Interviewer: The target is an NAD(P)H-dependent oxidoreductase from Streptococcus salivarius, possibly just one domain: MVLQFPIYWYQTPALMKQWFDVVFEYGWAYGSTGTALQGKEVMLVASFGAGQDDYTRNGRFHVTIEEILKPITTIQYLTVLTFLEPLIITGTLNMDQELLSNKVNKYLQII

The starting minibinder is: SEADRRLAEAARRLDERNKREGRPRERLRAKRRDGKKSPLIINQPYSDRTPDPNSEIHLILERAALARQ

Backbone model:
Amino acid sequence: MVLQFPIYWYQTPALMKQWFDVVFEYGWAYGSTGTALQGKEVMLVASFGAGQDDYTRNGRFHVTIEEILKPITTIQYLTVLTFLEPLIITGTLNMDQELLSNKVNKYLQII
Amino acid sequence: SEADRRLAEAARRLDERNKREGRPRERLRAKRRDGKKSPLIINQPYSDRTPDPNSEIHLILERAALARQ
């Protein structure tokens, strides 16, 4: 499965969060009988408005991309999902077209 | 596949609710490319009426996937 979204305010958009809240039910996605997602692989395809250098411990935001995504990837420890290496696209507010082309090609190889 | 149907249906229900409630900028799309072996894609792009460079990347990725078919 691929989950695709822009990062807004260092989180998923509200509708993506609602989807998690609605579909990840006790007894289906987690709990002693909640094995429906066992062995399912998930890739995040997340976009970030600012440049990569802003998302560093010493950068403007004092937070890494991995740290921003950690609340989502932590789901794997309750639901037995497997999170693959994410596809990350930074600098979208001033996007480099060669970088974008490379990311599109990588995306097409993954899907 | 039963899991994928439930995951996709939840996305479609939320998307339809937002359309009815006048929130067209918040879209949630569930797609499976080229039949059963392709991954289920849950995508939150903005609509064409809500241009935002950070969300527009996900529309670009979606169009590229359709063009490859």

Where do they meet?

Designer: The binder's second strand pairs with the target strand at V2 and Q4. Its first helix lies against target L15, W19 and V23, and its second runs from target S47 to L108. All structures and binding changes here are computed, with nothing measured in a lab.

Interviewer: Take binder mutations R to K at position 33 and L to V at position 61.

Designer: R33 rests on target I111, and L61 on target V104 and Y107. Predicted binding is sharply reduced. K33 has no stable contact, and V61 only grazes target Q4 and Y107. Either shorter side chain could be responsible.

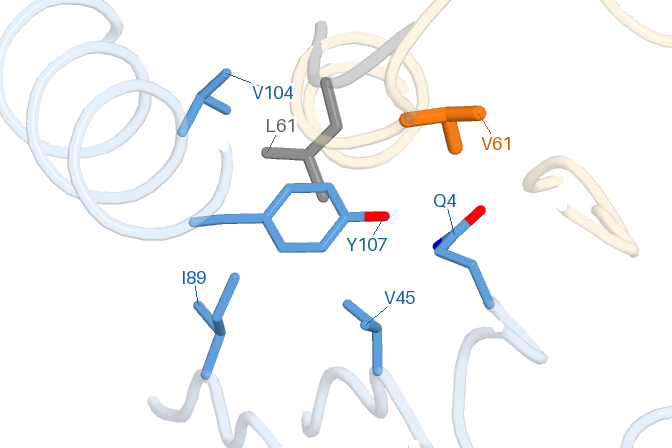
L to V at position 61 near target Q4, V104 and Y107, with the old side chain gray, the new orange and target residues blue. In every panel, a dashed line is a polar contact in that particular model; some don't hold up in repeat predictions, and the text doesn't count them.

Interviewer: And I to F at position 41, with Q to I at position 44?

Designer: I41 touches target V2, Q4 and I111, while Q44 pairs with target Q4, touches P13 and hydrogen-bonds to the M16 backbone. The design comes out behind in the prediction. F41 trades target Q4 for Y107. I44 adds nonpolar contacts but cannot make that M16 bond, one possible cost.

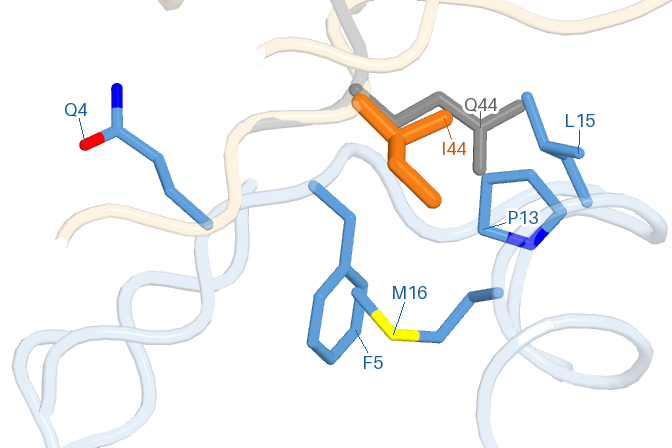
Q to I at position 44, with target Q4, P13, L15 and M16.

Interviewer: N to V at position 18?

Designer: N18, in the first helix, contacts target L15. The modelled interaction gets much weaker. V18 keeps the contact, but binder L28 loses target L15 and W19. Valine suits helices poorly and may disturb the surrounding packing.

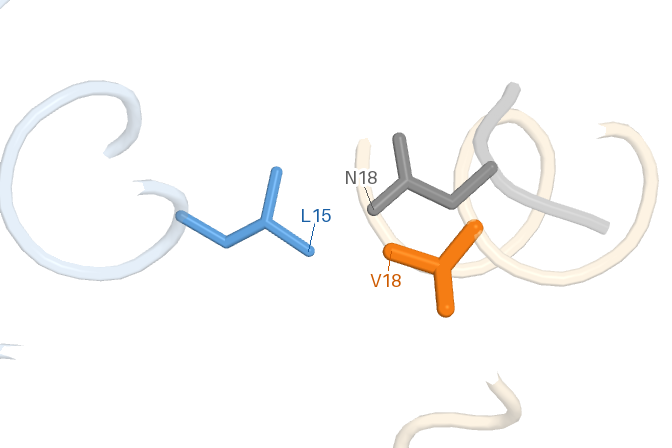
N to V at position 18, beside target L15.

Interviewer: What about K to F at position 31?

Designer: K31, on the first strand, has no lasting target contact. Predicted binding is improved, making this the running best. F31 has none either, so the effect seems indirect. Binder R33 gains target V2 and I110, and the second strand shifts register: binder I41 now pairs with target V2 and Q4, and binder N43 with Q4.

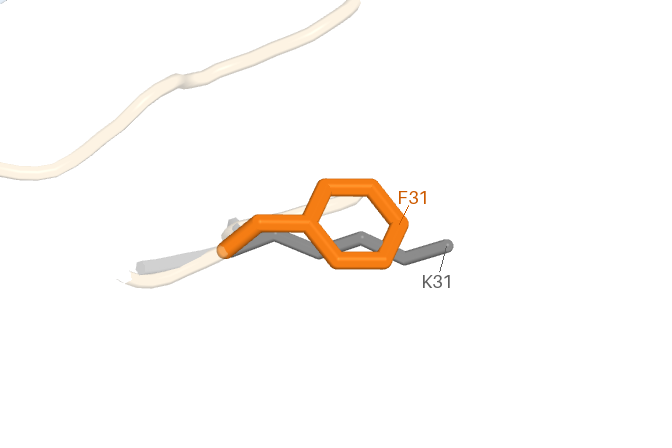
K to F at position 31, with no target residue close enough to draw.

Interviewer: R to K at position 33, with N to Q at position 54?

Designer: R33 holds target V2, I110 and I111. N54 hydrogen-bonds to target S47, T92 and the I7 and F48 backbones. The modelled interaction weakens. K33 merely brushes I111, and the longer Q54 loses T92. Either loss may matter.

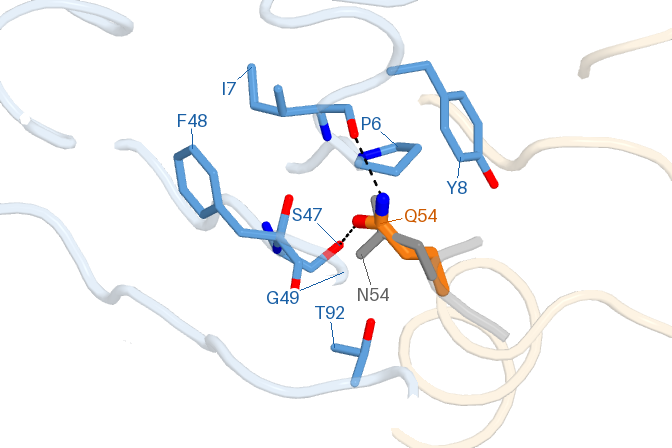
N to Q at position 54, among target I7, S47, F48 and T92.

Interviewer: I to L at position 41, and N to L at position 43?

Designer: Besides pairing with the target strand, I41 lies against target L3 and W19, and N43 against F5 and P13. This falls behind the running best in the prediction. The strand slides, with L43 taking over L3 and W19 and L41 keeping only backbone pairing with target V2. That register may fit less well.

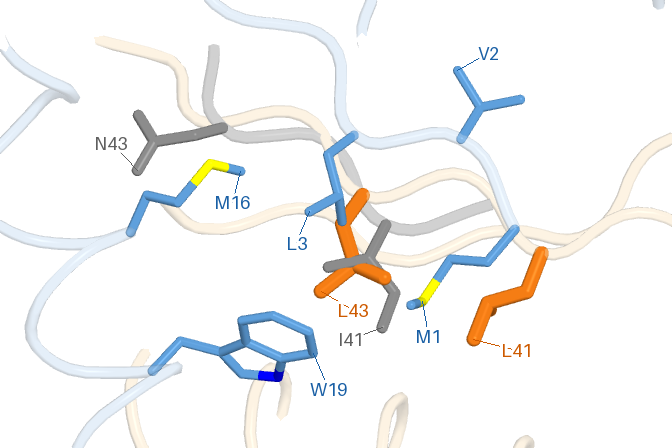
I to L at position 41 and N to L at position 43 near target L3 and W19, with the old binder laid onto the new pose.

Interviewer: K to E at position 36, plus L to F at position 40?

Designer: K36 grazes target I110, and L40 sits on V2 and I111. Predicted binding is reduced. E36 makes no stable contact, while F40 moves to target M1 and pairs with V2, suggesting another strand shift.

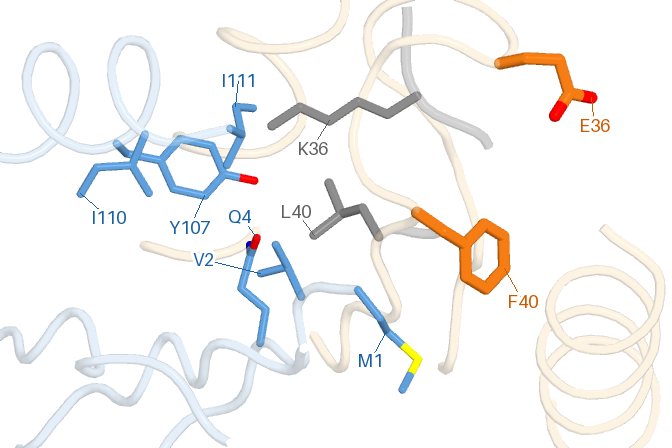
L to F at position 40 and K to E at position 36, near target M1, V2, I110 and I111.

Interviewer: I to D at position 41, with N to G at position 43?

Designer: Both original residues pair with the target strand. The design comes out far behind in the prediction. Both positions lose contact, and binder R29 and F31 do the pairing instead. Aspartate suits a nonpolar patch badly and glycine loosens strands, so both may contribute.

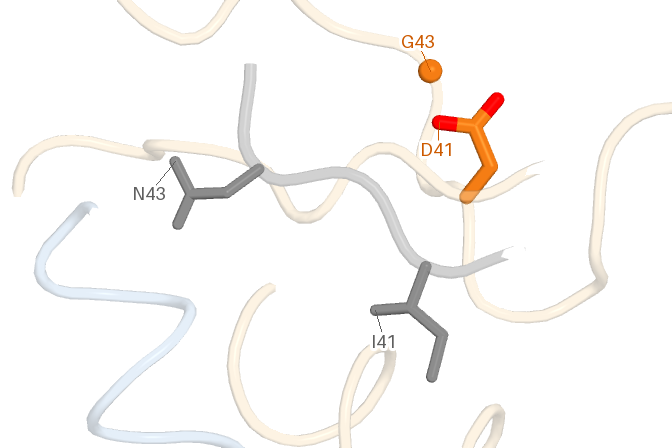
I to D at position 41 and N to G at position 43, with the old binder laid onto the new pose and no target residue close enough to draw.

Interviewer: L to Q at position 40?

Designer: L40 covers target V2 and I111. The modelled interaction gets weaker. Q40 hydrogen-bonds to target Q4 and Y107 but leaves I111. The new bonds apparently don't repay the lost nonpolar packing.

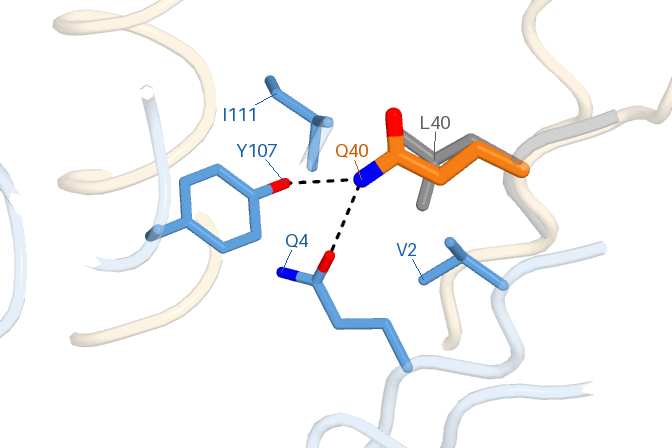
L to Q at position 40, with target V2, Q4, Y107 and I111.

Interviewer: A to N at position 11, and R to K at position 68?

Designer: A11 skims target W19, and R68 hydrogen-bonds to the target L108 backbone. Predicted binding is greatly reduced. N11 presses on W19, binder L7 loses its bond there, and K68 detaches. Crowding at W19 or the lost L108 bond could explain it.

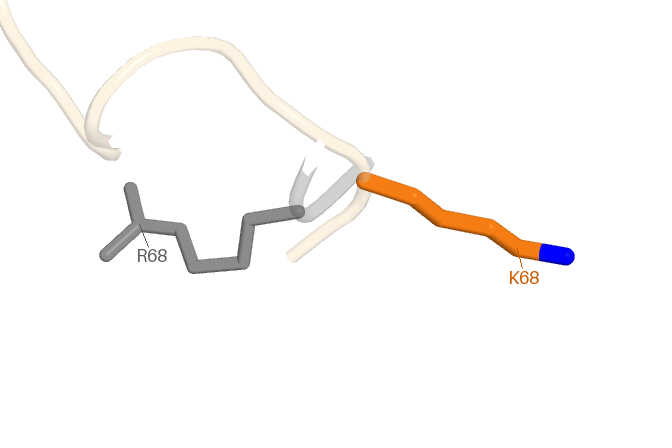
R to K at position 68, with the old binder laid onto the new pose and no target residue close enough to draw.

Interviewer: I to P at position 41?

Designer: I41 pairs with target V2 and Q4 and touches L3 and W19. The modelled interaction becomes far weaker. P41 loses all of that, probably because proline lacks the backbone NH needed for pairing.

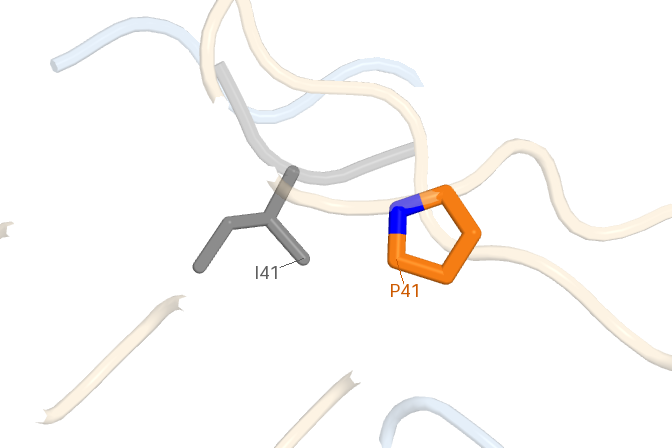
I to P at position 41, with the old binder laid onto the new pose and no target residue close enough to draw.

Interviewer: R to L at position 33, with N to F at position 43?

Designer: R33 contacts target V2, I110 and I111. N43 pairs with target Q4, touches F5 and P13, and bonds to the M16 backbone. The design comes out ahead in the prediction and becomes the running best. L33 keeps only I111, while F43 retains the pairing and nestles among target L3, F5, L15, M16 and W19. Filling that hydrophobic pocket plausibly helps, though neither mutation is tested alone.

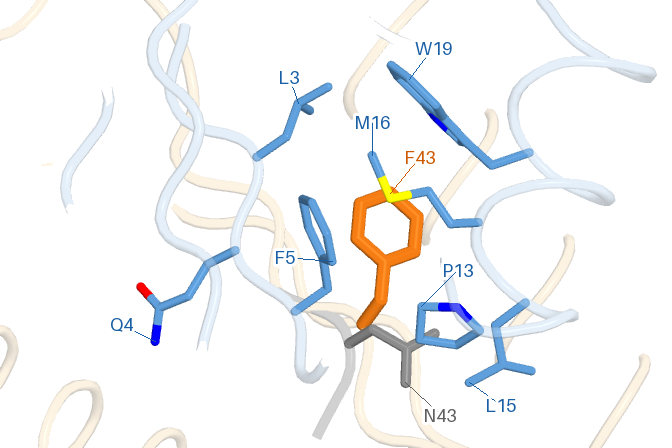
N to F at position 43, among target L3, F5, L15, M16 and W19.

Interviewer: R to A at position 23?

Designer: This loop arginine only brushes target Q18. Predicted binding is reduced. A23 has no stable contact, but so small a loss hardly explains the result.

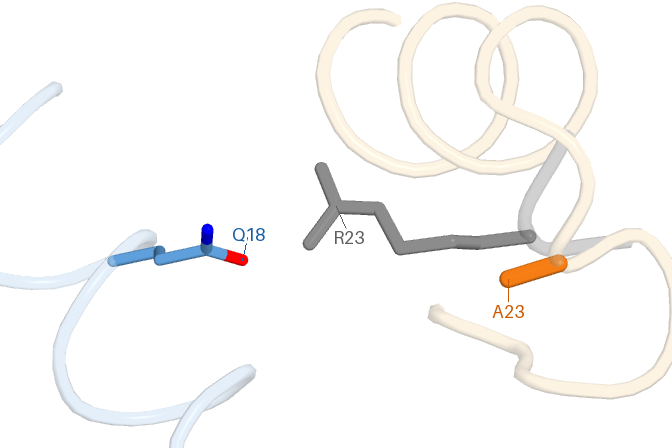
R to A at position 23, near target Q18.

Interviewer: L to F at position 28?

Designer: L28 leans on target L15. The design lands far behind in the prediction. F28 keeps L15 and adds target W19, so the contacts don't explain it. The ring may be too bulky.

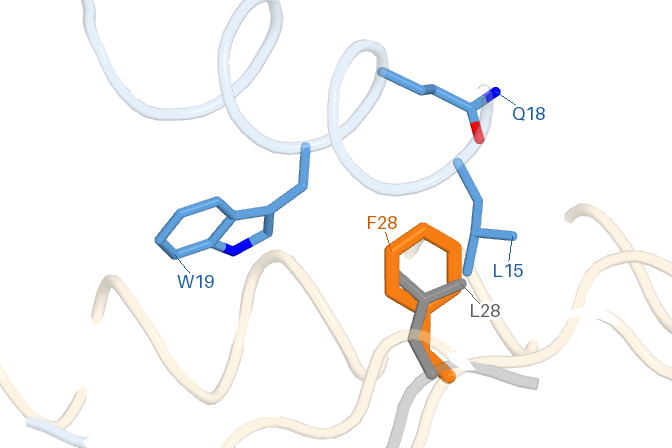
L to F at position 28, with target L15, Q18 and W19.

Interviewer: A to V at position 64?

Designer: A64, in the second helix, meets target L108. The modelled interaction weakens. V64 also reaches target V104 and Y107, but its branched side chain may crowd the helices.

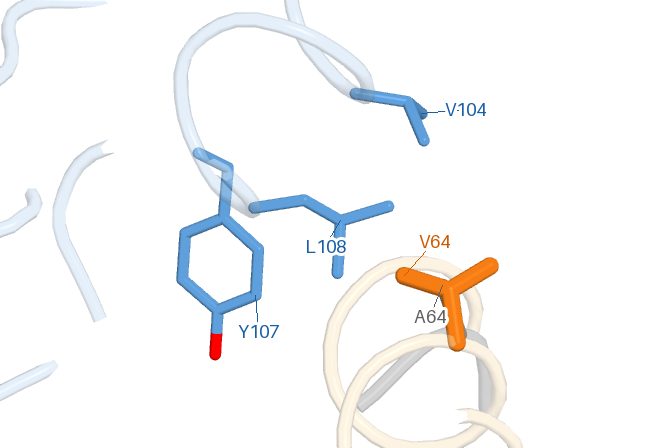
A to V at position 64, against target V104, Y107 and L108.

Interviewer: N to Y at position 54?

Designer: N54 bonds to target S47, T92 and the backbones of I7, F48 and G49. Predicted binding is steeply reduced. Y54 touches target Y8, G49 and L93 but makes none of those bonds. Like glutamine, it seems too long for this polar niche.

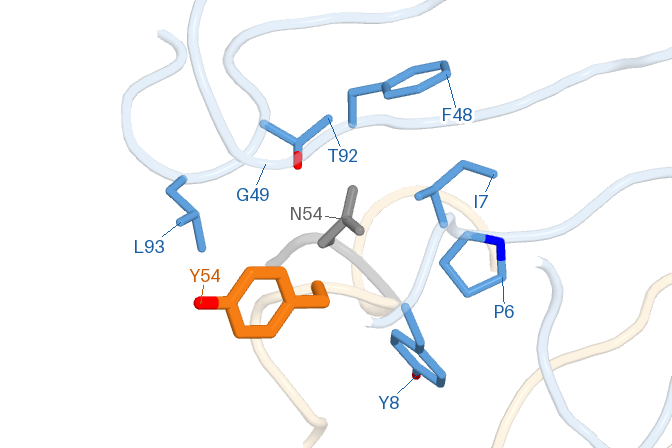
N to Y at position 54, near target Y8, G49, T92 and L93.

Interviewer: A to G at position 10, with L to I at position 28?

Designer: A10 touches target V23, and L28 target L15. The modelled interaction gets stronger, giving a new running best. G10 only skims target W19 and V23, and I28 keeps L15. Binder L7 gains target F24, and binder K37 gains V2 and M43. The binder may settle differently, but neither mutation can be credited alone.

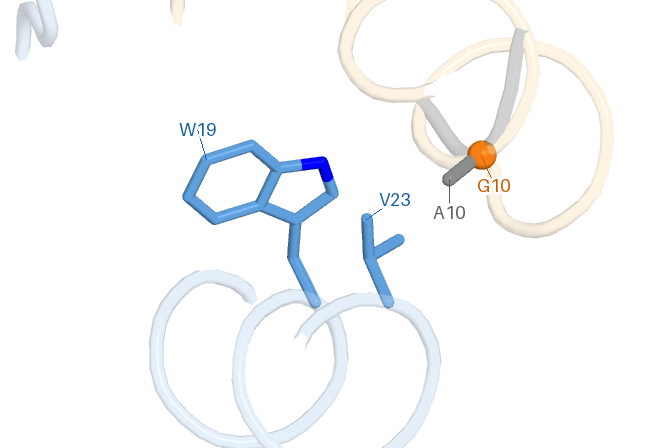
A to G at position 10, beside target W19 and V23.

Interviewer: Which design is best overall?

Designer: That one, with predicted binding greatly improved over the start and a confidently modelled interface. It carries G10, I28, F31, L33 and F43: SEADRRLAEGARRLDERNKREGRPRERIRAFRLDGKKSPLIIFQPYSDRTPDPNSEIHLILERAALARQ

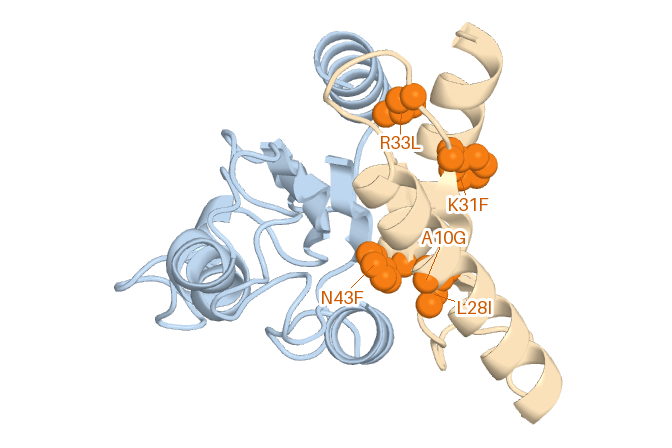
The final complex, target pale blue and binder pale orange, with side chains that differ from the start as orange spheres.

Interviewer: What does this target want from a binder?

Designer: The predictions favor a strand paired with target V2 and Q4, with binder L40 over V2, I41 against L3 and W19, and F43 in the pocket by F5 and M16. They favor a short polar N54 bonding to target S47 and T92, a small A64 against L108, and a compact aliphatic residue at 28 against L15.

The best design also keeps binder L7 on target W19, H58 bonding to Q4 and S47, and L61 on V104 and Y107. Binder D4 and R6 form salt bridges with target K40 and E25.

Avoid proline at binder position 41, valine at 18, an aromatic ring at 28, and larger residues at 54 or 64. Extra contacts alone do not reliably improve predicted binding.